Side-chain changes in a nanobody against a KTSC domain-containing protein

Target, a KTSC domain-containing protein: MERTAVRSSHVRSVGYAGGILEVEFHNGSVYQYRGVPVHVYTRLVSAPSKGTYLDRAVKGIYAYSRVR

Starting nanobody, numbered sequentially along the chain: QVQLQESGGGLVQAGGSLRLSCAASGSIKGISFTGWYRQAPGKEREFVAGIDEDGILHYADSVKGRFTISRDNAKNTVYLQMNSLKPEDTAVYYCAVEILSGDDDESGPTDINYYWGQGTQVTVSS

Computed backbone of the complex, before any changes:
Amino acid sequence: MERTAVRSSHVRSVGYAGGILEVEFHNGSVYQYRGVPVHVYTRLVSAPSKGTYLDRAVKGIYAYSRVR
Amino acid sequence: QVQLQESGGGLVQAGGSLRLSCAASGSIKGISFTGWYRQAPGKEREFVAGIDEDGILHYADSVKGRFTISRDNAKNTVYLQMNSLKPEDTAVYYCAVEILSGDDDESGPTDINYYWGQGTQVTVSS
């Protein structure tokens, strides 16, 4: 999946395709969140703190897999 | 700060219809997204449908064509019309709202919170 680099202390890049939100962290880990509406991706990209948005609006809400 | 009251759940036969309501009250300024989620026993919670502040509608593929989301701004209420119900739709349905706060003139909102209802049971018998 193509990802866009972002400015964040914890998140290196994010991508979205077909209801899957993919997040790369600076530690090299990559997670895919499934069944995610595109609104969430749009909000994450524009969020002042991407880590906070992930914690409040993504983690614990959407099923996920670690892919790296 | 925000209270969500879901209603409209119940028992229905396959092929039937239900309409869920999510009424928001309290400190509801800044709602940027309202969504329906569902969780069946032994399964992970999944997104069902949502509507954003611009009125853009979002649906999970599994419900497209059968479910319709709508909003009544005067009542601060979001509705989920569920038609052609299947046993696989059996779950507890939760309403959630995204609220943006902490307005920053240069960057926009600085805080994001999600608030959840207690859930309403939908049971579809075969």

All structures and binding effects here were predictions drawn from modelled interfaces, not measurements.

With Ser32Lys + Phe33Leu + Asp111Gly + Tyr114Phe, the binder's predicted hold on the target loosened. In the starting design, which remained the incumbent, Ser32 and Phe33 in CDR1 both lay near the target's His39, with Ser32 also grazing Arg43 and Phe33 resting on Pro37. In CDR3, Asp111 formed a salt bridge with the target's Arg56, and Tyr114 lay against its Ala57 and Ile61. The candidate could not be placed reliably. Putting lysine near an arginine and deleting a salt bridge were both plausible costs, but no single change could be blamed.

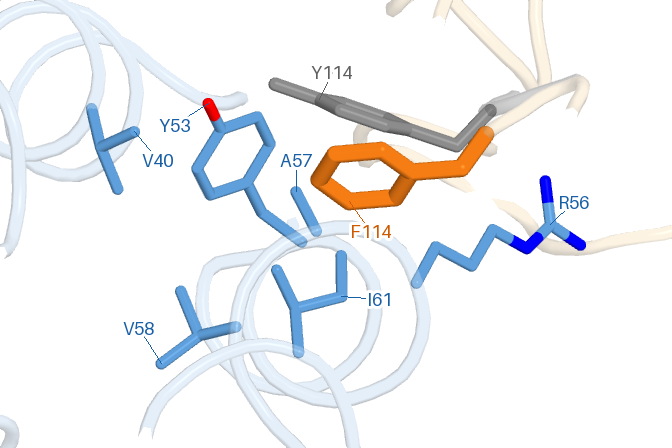
Tyr114Phe laid onto the earlier pose, with the old side chain gray, the new one orange, and target residues including Ala57 and Ile61 blue. Only one of the repeated predictions is pictured each time, with dashes for its possible hydrogen bonds; only those that persist from model to model count as bonds in the text.

The Ile112Leu candidate was predicted to bind less tightly than the incumbent. Ile112, in CDR3, had leaned on the target's Tyr53 and made a backbone hydrogen bond to Arg56, whereas the leucine version found no dependable pose. Leucine is equally large and hydrophobic but branches farther from the backbone, so shape probably mattered here.

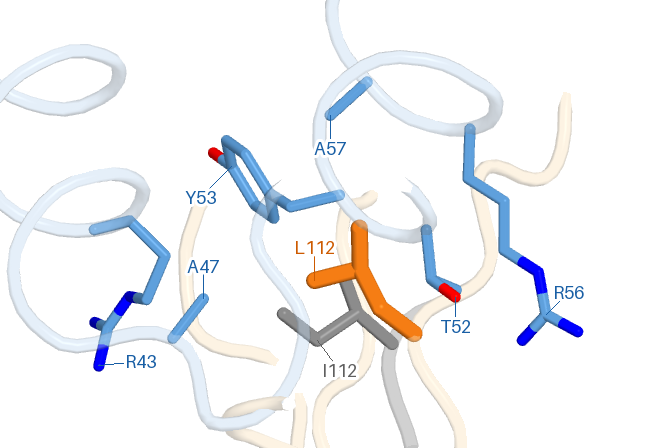
Ile112Leu laid onto the earlier pose, near the target's Tyr53, Arg56 and Ala57.

Following Thr110Gly, the modelled complex was less stable, and the change was dropped. Thr110, in CDR3, had no consistent contact with the target, yet the candidate's placement became uncertain. Lost contacts could not explain this, although glycine may have made the loop more flexible.

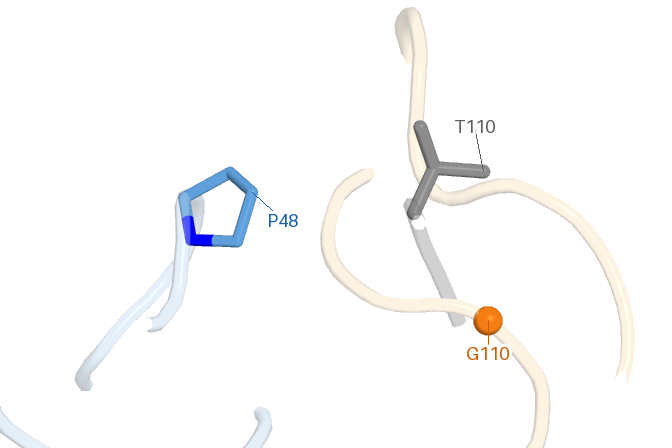
Thr110Gly near the target's Pro48.

Next to the incumbent, the His58Glu candidate was predicted to bind far better. His58, in CDR2, had simply rested against the target's Pro37 and His39. Glu58 kept the Pro37 contact, touched Val38 and hydrogen-bonded to the backbone of Val38 and His39. A carboxylate is a good acceptor for exposed backbone NH groups, such as those at the start of a helix, which probably accounted for the gain. This candidate became the incumbent.

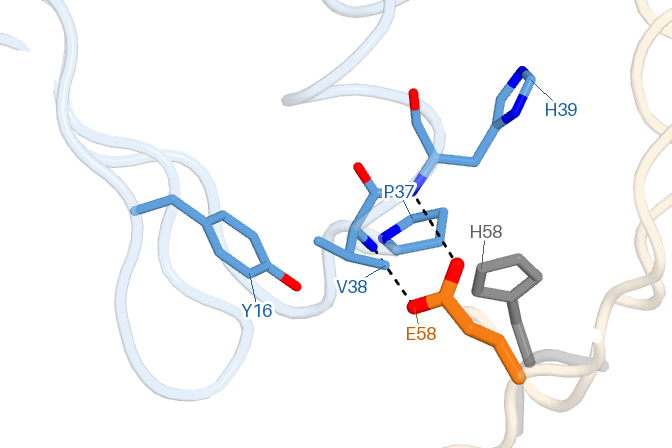
His58Glu beside the target's Pro37, Val38 and His39.

With Asn113Tyr, the predicted grip on the target tightened. Neither residue at this CDR3 position touched the target consistently, and the salt bridge from the binder's Asp111 to the target's Arg56 disappeared. The contacts therefore did not explain the improvement. Tyr113 was carried forward alongside Glu58.

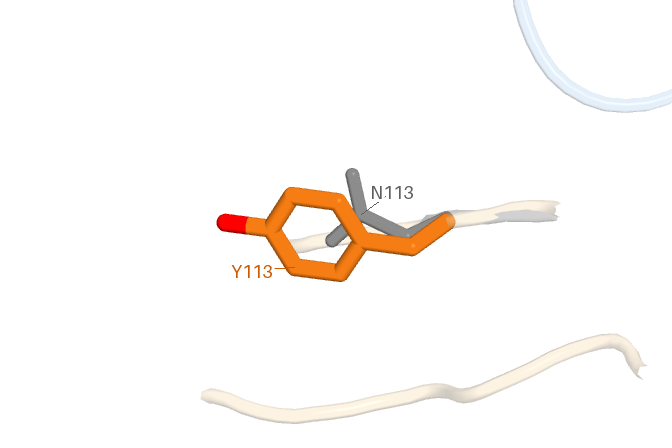
Asn113Tyr, with no target residue close enough to be drawn.

Thr110Gly, tried on this new background, gave a candidate expected to bind less tightly than the incumbent. Neither threonine nor glycine made a lasting contact with the target, so the cost again had no visible source at the interface. Thr110 stayed.

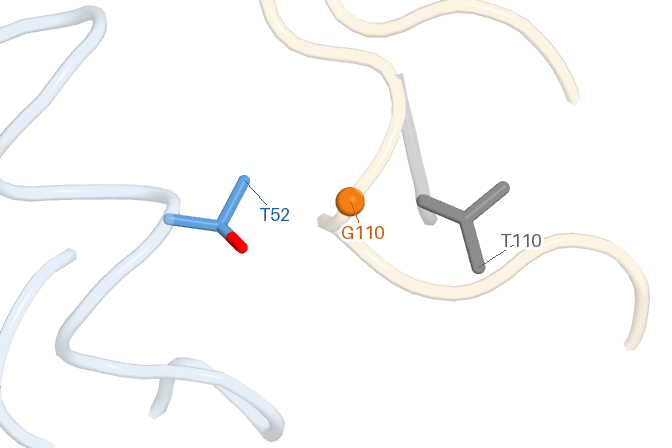
Thr110Gly near the target's Thr52.

Following Ser32Asp + Asp52Leu + Ile112Val + Tyr114Val, the complex was computed to be more stable. In CDR1, Asp32 formed a salt bridge with the target's Arg43, which serine had only brushed. In CDR2, Leu52 settled against the target's His39, where aspartate had made little contact. In CDR3, Val112 retained isoleucine's contacts with the target's Tyr53 and Arg56, including the backbone hydrogen bond, and added Ala57. Val114 lay against the target's Ala57 and Ile61, as tyrosine had.

The neighbours adjusted too. The binder's Glu58 gained a hydrogen bond to the target's His39, and both Glu58 and Glu98 nestled against that histidine. Meanwhile, the binder's Glu53 lost its salt bridge to Arg43, Phe33 left Pro37, and Glu58 no longer leaned on Val38. A closer enclosure of His39 may have helped, but the credit could not be divided among the changes. All four passed into the new incumbent.

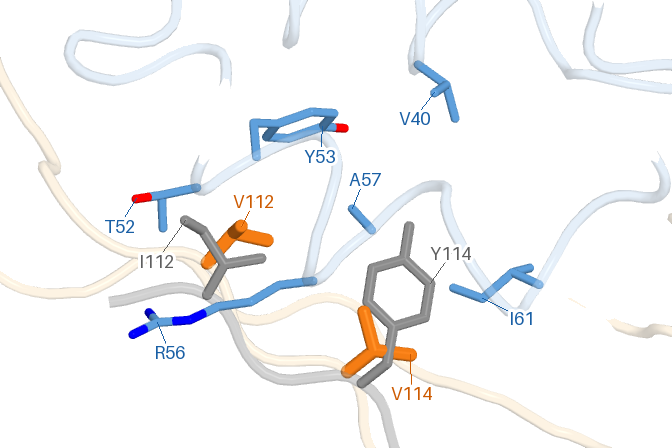
Ile112Val + Tyr114Val beside the target's Tyr53, Arg56, Ala57 and Ile61.

Compared with the incumbent, the Phe33Val candidate was predicted to bind far worse and was set aside. The CDR1 phenylalanine had rested against the target's His39, and with valine no convincing pose emerged. A broad aromatic ring can cover a histidine in a way that a short aliphatic side chain cannot, which was the likely reason.

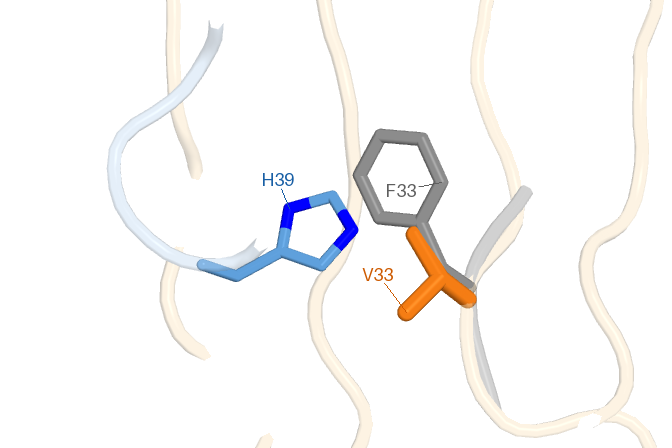
Phe33Val laid onto the earlier pose, beside the target's His39.

With Glu98Asp, the modelled hold on the target loosened greatly. Glu98, near the base of CDR3, had both hydrogen-bonded to the target's His39 and lain against it, while Asp98 hardly reached it. Aspartate has the same charge but is one methylene shorter, so this position apparently needed length as well as a carboxylate. Glu98 was retained.

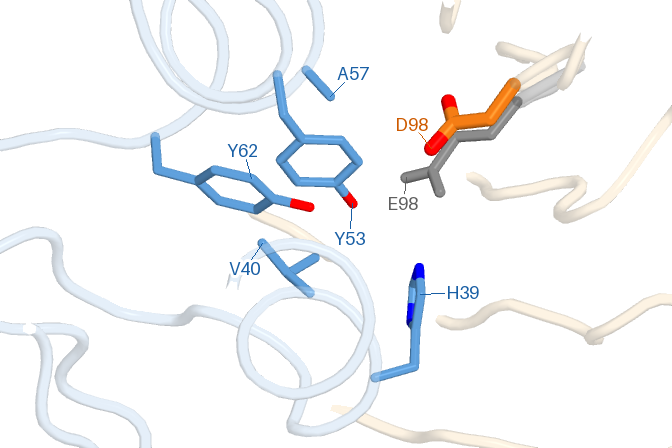
Glu98Asp among the target's His39, Val40 and Tyr53.

The Gly108Asp candidate was predicted to bind about as tightly as the incumbent. Neither residue at this CDR3 position engaged the target steadily, although the neighbouring Pro109 came to rest on the target's Pro48. The added charge had no partner and brought no clear benefit, so it was not kept.

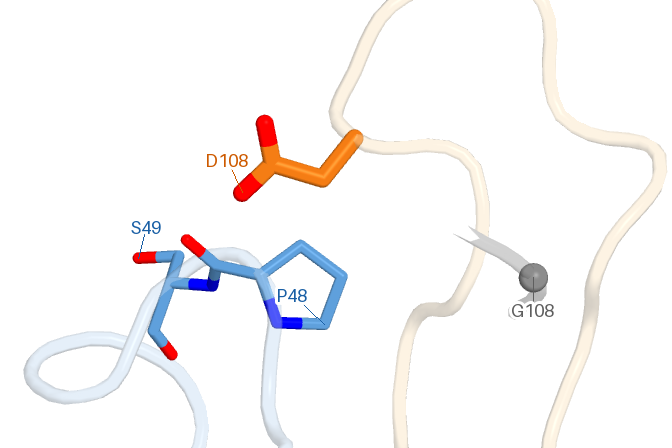
Gly108Asp near the target's Pro48 and Ser49, with the old binder laid onto the new pose.

Following Glu58Phe + Leu100Ala + Thr110Ser + Asp111Glu, the predicted complex was far less stable, and the incumbent stood. Glu58 had hydrogen-bonded to the target's His39, backbone included, which a phenylalanine side chain cannot do. In CDR3, Leu100 and Thr110 had only skimmed the target's Arg43 and Pro48, respectively, while Asp111 had again been paired with Arg56. The candidate had no trustworthy pose. Given the earlier gain from His58Glu, losing that carboxylate was the leading suspect, though the other changes could have contributed.

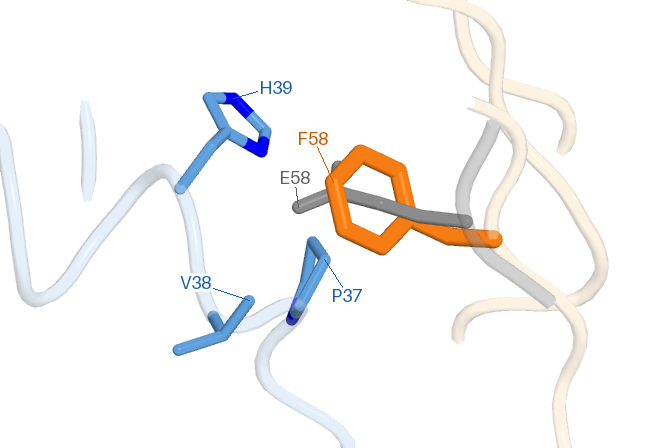
Glu58Phe beside the target's Pro37, Val38 and His39.

Next to the incumbent, the Pro109Gly candidate was expected to bind about equally well and was not adopted. Proline and glycine at this CDR3 position both just grazed the target's Pro48. The salt bridge between the binder's Asp111 and the target's Arg56 vanished without an evident penalty, suggesting that this pairing was not essential.

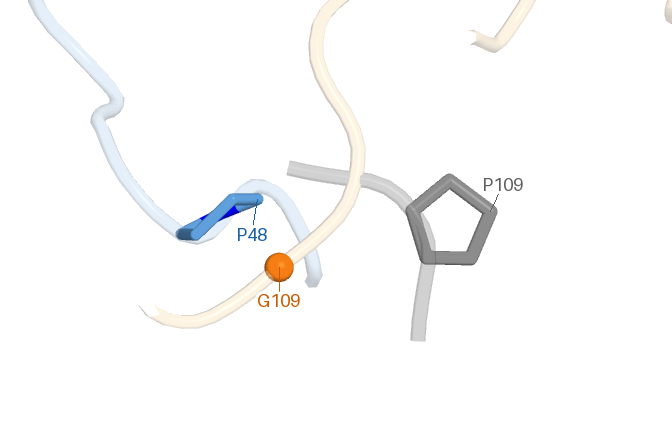
Pro109Gly near the target's Pro48, with the old binder laid onto the new pose.

With Leu52Gly + Glu58Asp + Leu100Ile + Tyr113Phe, the computed hold weakened sharply, and none of the changes was kept. Glycine removed the side chain that had covered the target's His39, and aspartate shortened the one that had hydrogen-bonded to it. Leu100 had only lightly touched the target's Arg43. Tyr113, in the incumbent, lay along the target's Arg56 and hydrogen-bonded to it, and phenylalanine lacks tyrosine's hydroxyl. No reliable pose remained in which to separate these effects.

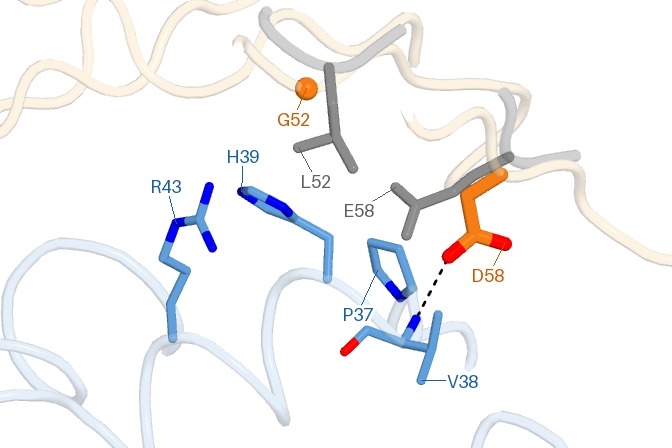
Glu58Asp + Leu52Gly near the target's Pro37, Val38, His39 and Arg43.

The Asp32Glu + Leu52Trp + Glu98Asp + Val114Asn candidate was predicted to bind far less tightly than the incumbent and was discarded. It could not be positioned with confidence. Glu98Asp had already been very costly alone and might have sufficed. In addition, the candidate lengthened the acid paired with the target's Arg43, put a bulky ring beside His39, and offered a polar amide to the nonpolar Ala57 and Ile61. None of these was tested separately.

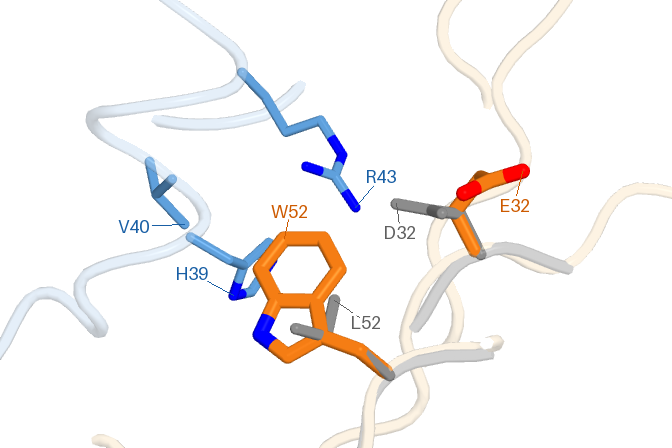
Leu52Trp + Asp32Glu laid onto the earlier pose, near the target's His39, Val40 and Arg43.

Following Lys29Asp, the modelled complex was about as stable as before. Neither side chain at this CDR1 position made a persistent contact with the target, which probably explained why even a charge reversal mattered so little. The incumbent kept Lys29.

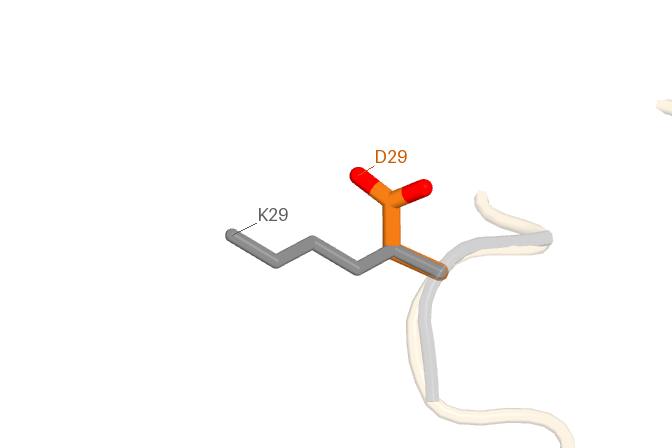
Lys29Asp, with no target residue close enough to be drawn.

Against the incumbent, a renewed Thr110Gly candidate was predicted to bind about equally well. Threonine had brushed the target's Pro48, and glycine brushed Thr52 instead. The change had been unfavorable on earlier backgrounds, so its effect seemed to depend on the rest of the binder. It was again left out.

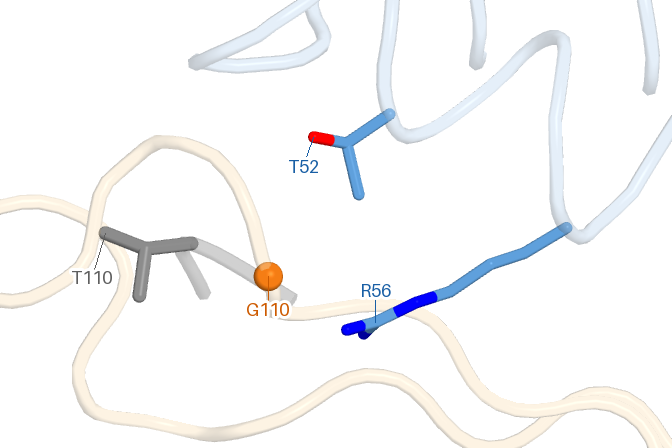
Thr110Gly near the target's Thr52 and Arg56, with the old binder laid onto the new pose.

With Val112Ser, the predicted hold on the target slackened greatly. Val112 had fitted against the target's Tyr53, Arg56 and Ala57, whereas serine kept only a hydrogen bond to the Arg56 backbone, and the binder shifted. Its Asp32 and Asp111 lost their salt bridges, and Glu98 no longer lay against the target's His39. New links from Glu98 to the target's Arg43 and Tyr53, and from Leu100 to Tyr53, did not compensate. Together with the leucine result, this suggested that position 112 needed a hydrophobic side chain branched at the beta carbon. Valine stayed.

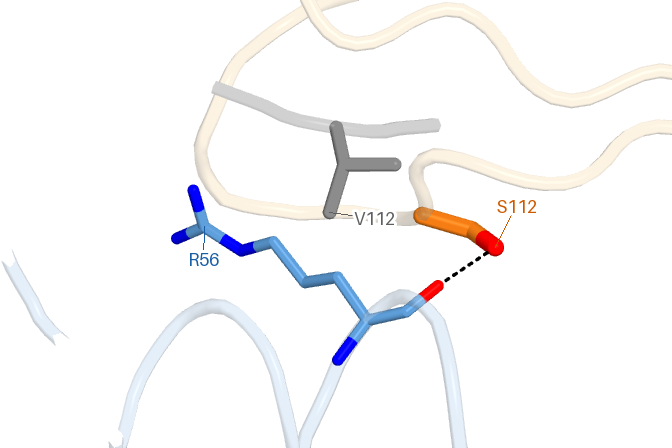
Val112Ser beside the target's Arg56, with the old binder laid onto the new pose.

The Val114Ile candidate was predicted to bind less tightly than the incumbent, which stayed in place. Both residues rested against the target's Ala57 and Ile61, so the contacts did not explain the loss. Size alone was not a safe explanation, since the much larger tyrosine had also occupied this site.

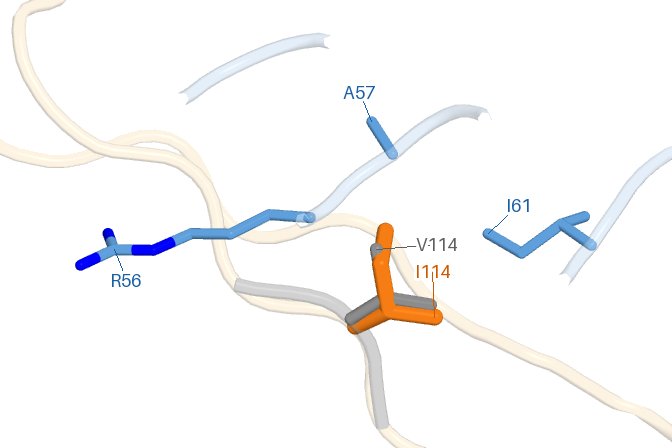
Val114Ile near the target's Arg56, Ala57 and Ile61.

The best design overall carried Ser32Asp + Asp52Leu + His58Glu + Ile112Val + Asn113Tyr + Tyr114Val. It was predicted to bind far better than the starting nanobody, with moderate confidence in the modelled interface.

Final design: QVQLQESGGGLVQAGGSLRLSCAASGSIKGIDFTGWYRQAPGKEREFVAGILEDGILEYADSVKGRFTISRDNAKNTVYLQMNSLKPEDTAVYYCAVEILSGDDDESGPTDVYVYWGQGTQVTVSS

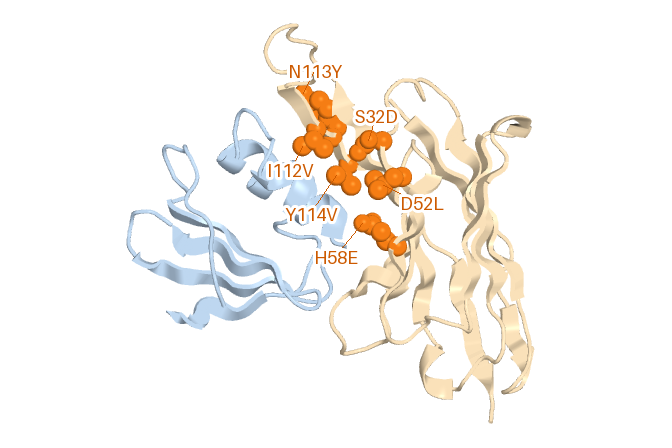
The whole final complex, with the target pale blue, the binder pale orange, and side chains that differ from the start as orange spheres.

The predictions favored, above all, a binder that surrounded the target's His39. That meant glutamate at binder position 58 to reach the backbone there, full-length glutamate at 98, and an aromatic ring at 33. Leu52 beside the histidine and Asp32 opposite the target's Arg43 belonged to the favored arrangement, though they were introduced only as part of a group.

Along the target's Tyr53, Arg56, Ala57 and Ile61, the predictions favored a beta-branched hydrophobic residue at binder position 112, tyrosine at 113, and valine over isoleucine at 114. The framework supplied the rest of the interface and was never varied: Tyr37 and Trp116 met the target's Ile61, Tyr37 also bonded to Tyr62, Phe47 covered Pro37, Glu44 paired with Arg34, and Arg45 reached the Gly60 backbone.

The changes to avoid were shortening the binder's Glu98, shrinking Phe33, putting serine or leucine at 112, and probably replacing Glu58. The changes tried at binder positions 29 and 108 to 110, away from the interface or at its edge, offered no predicted gain.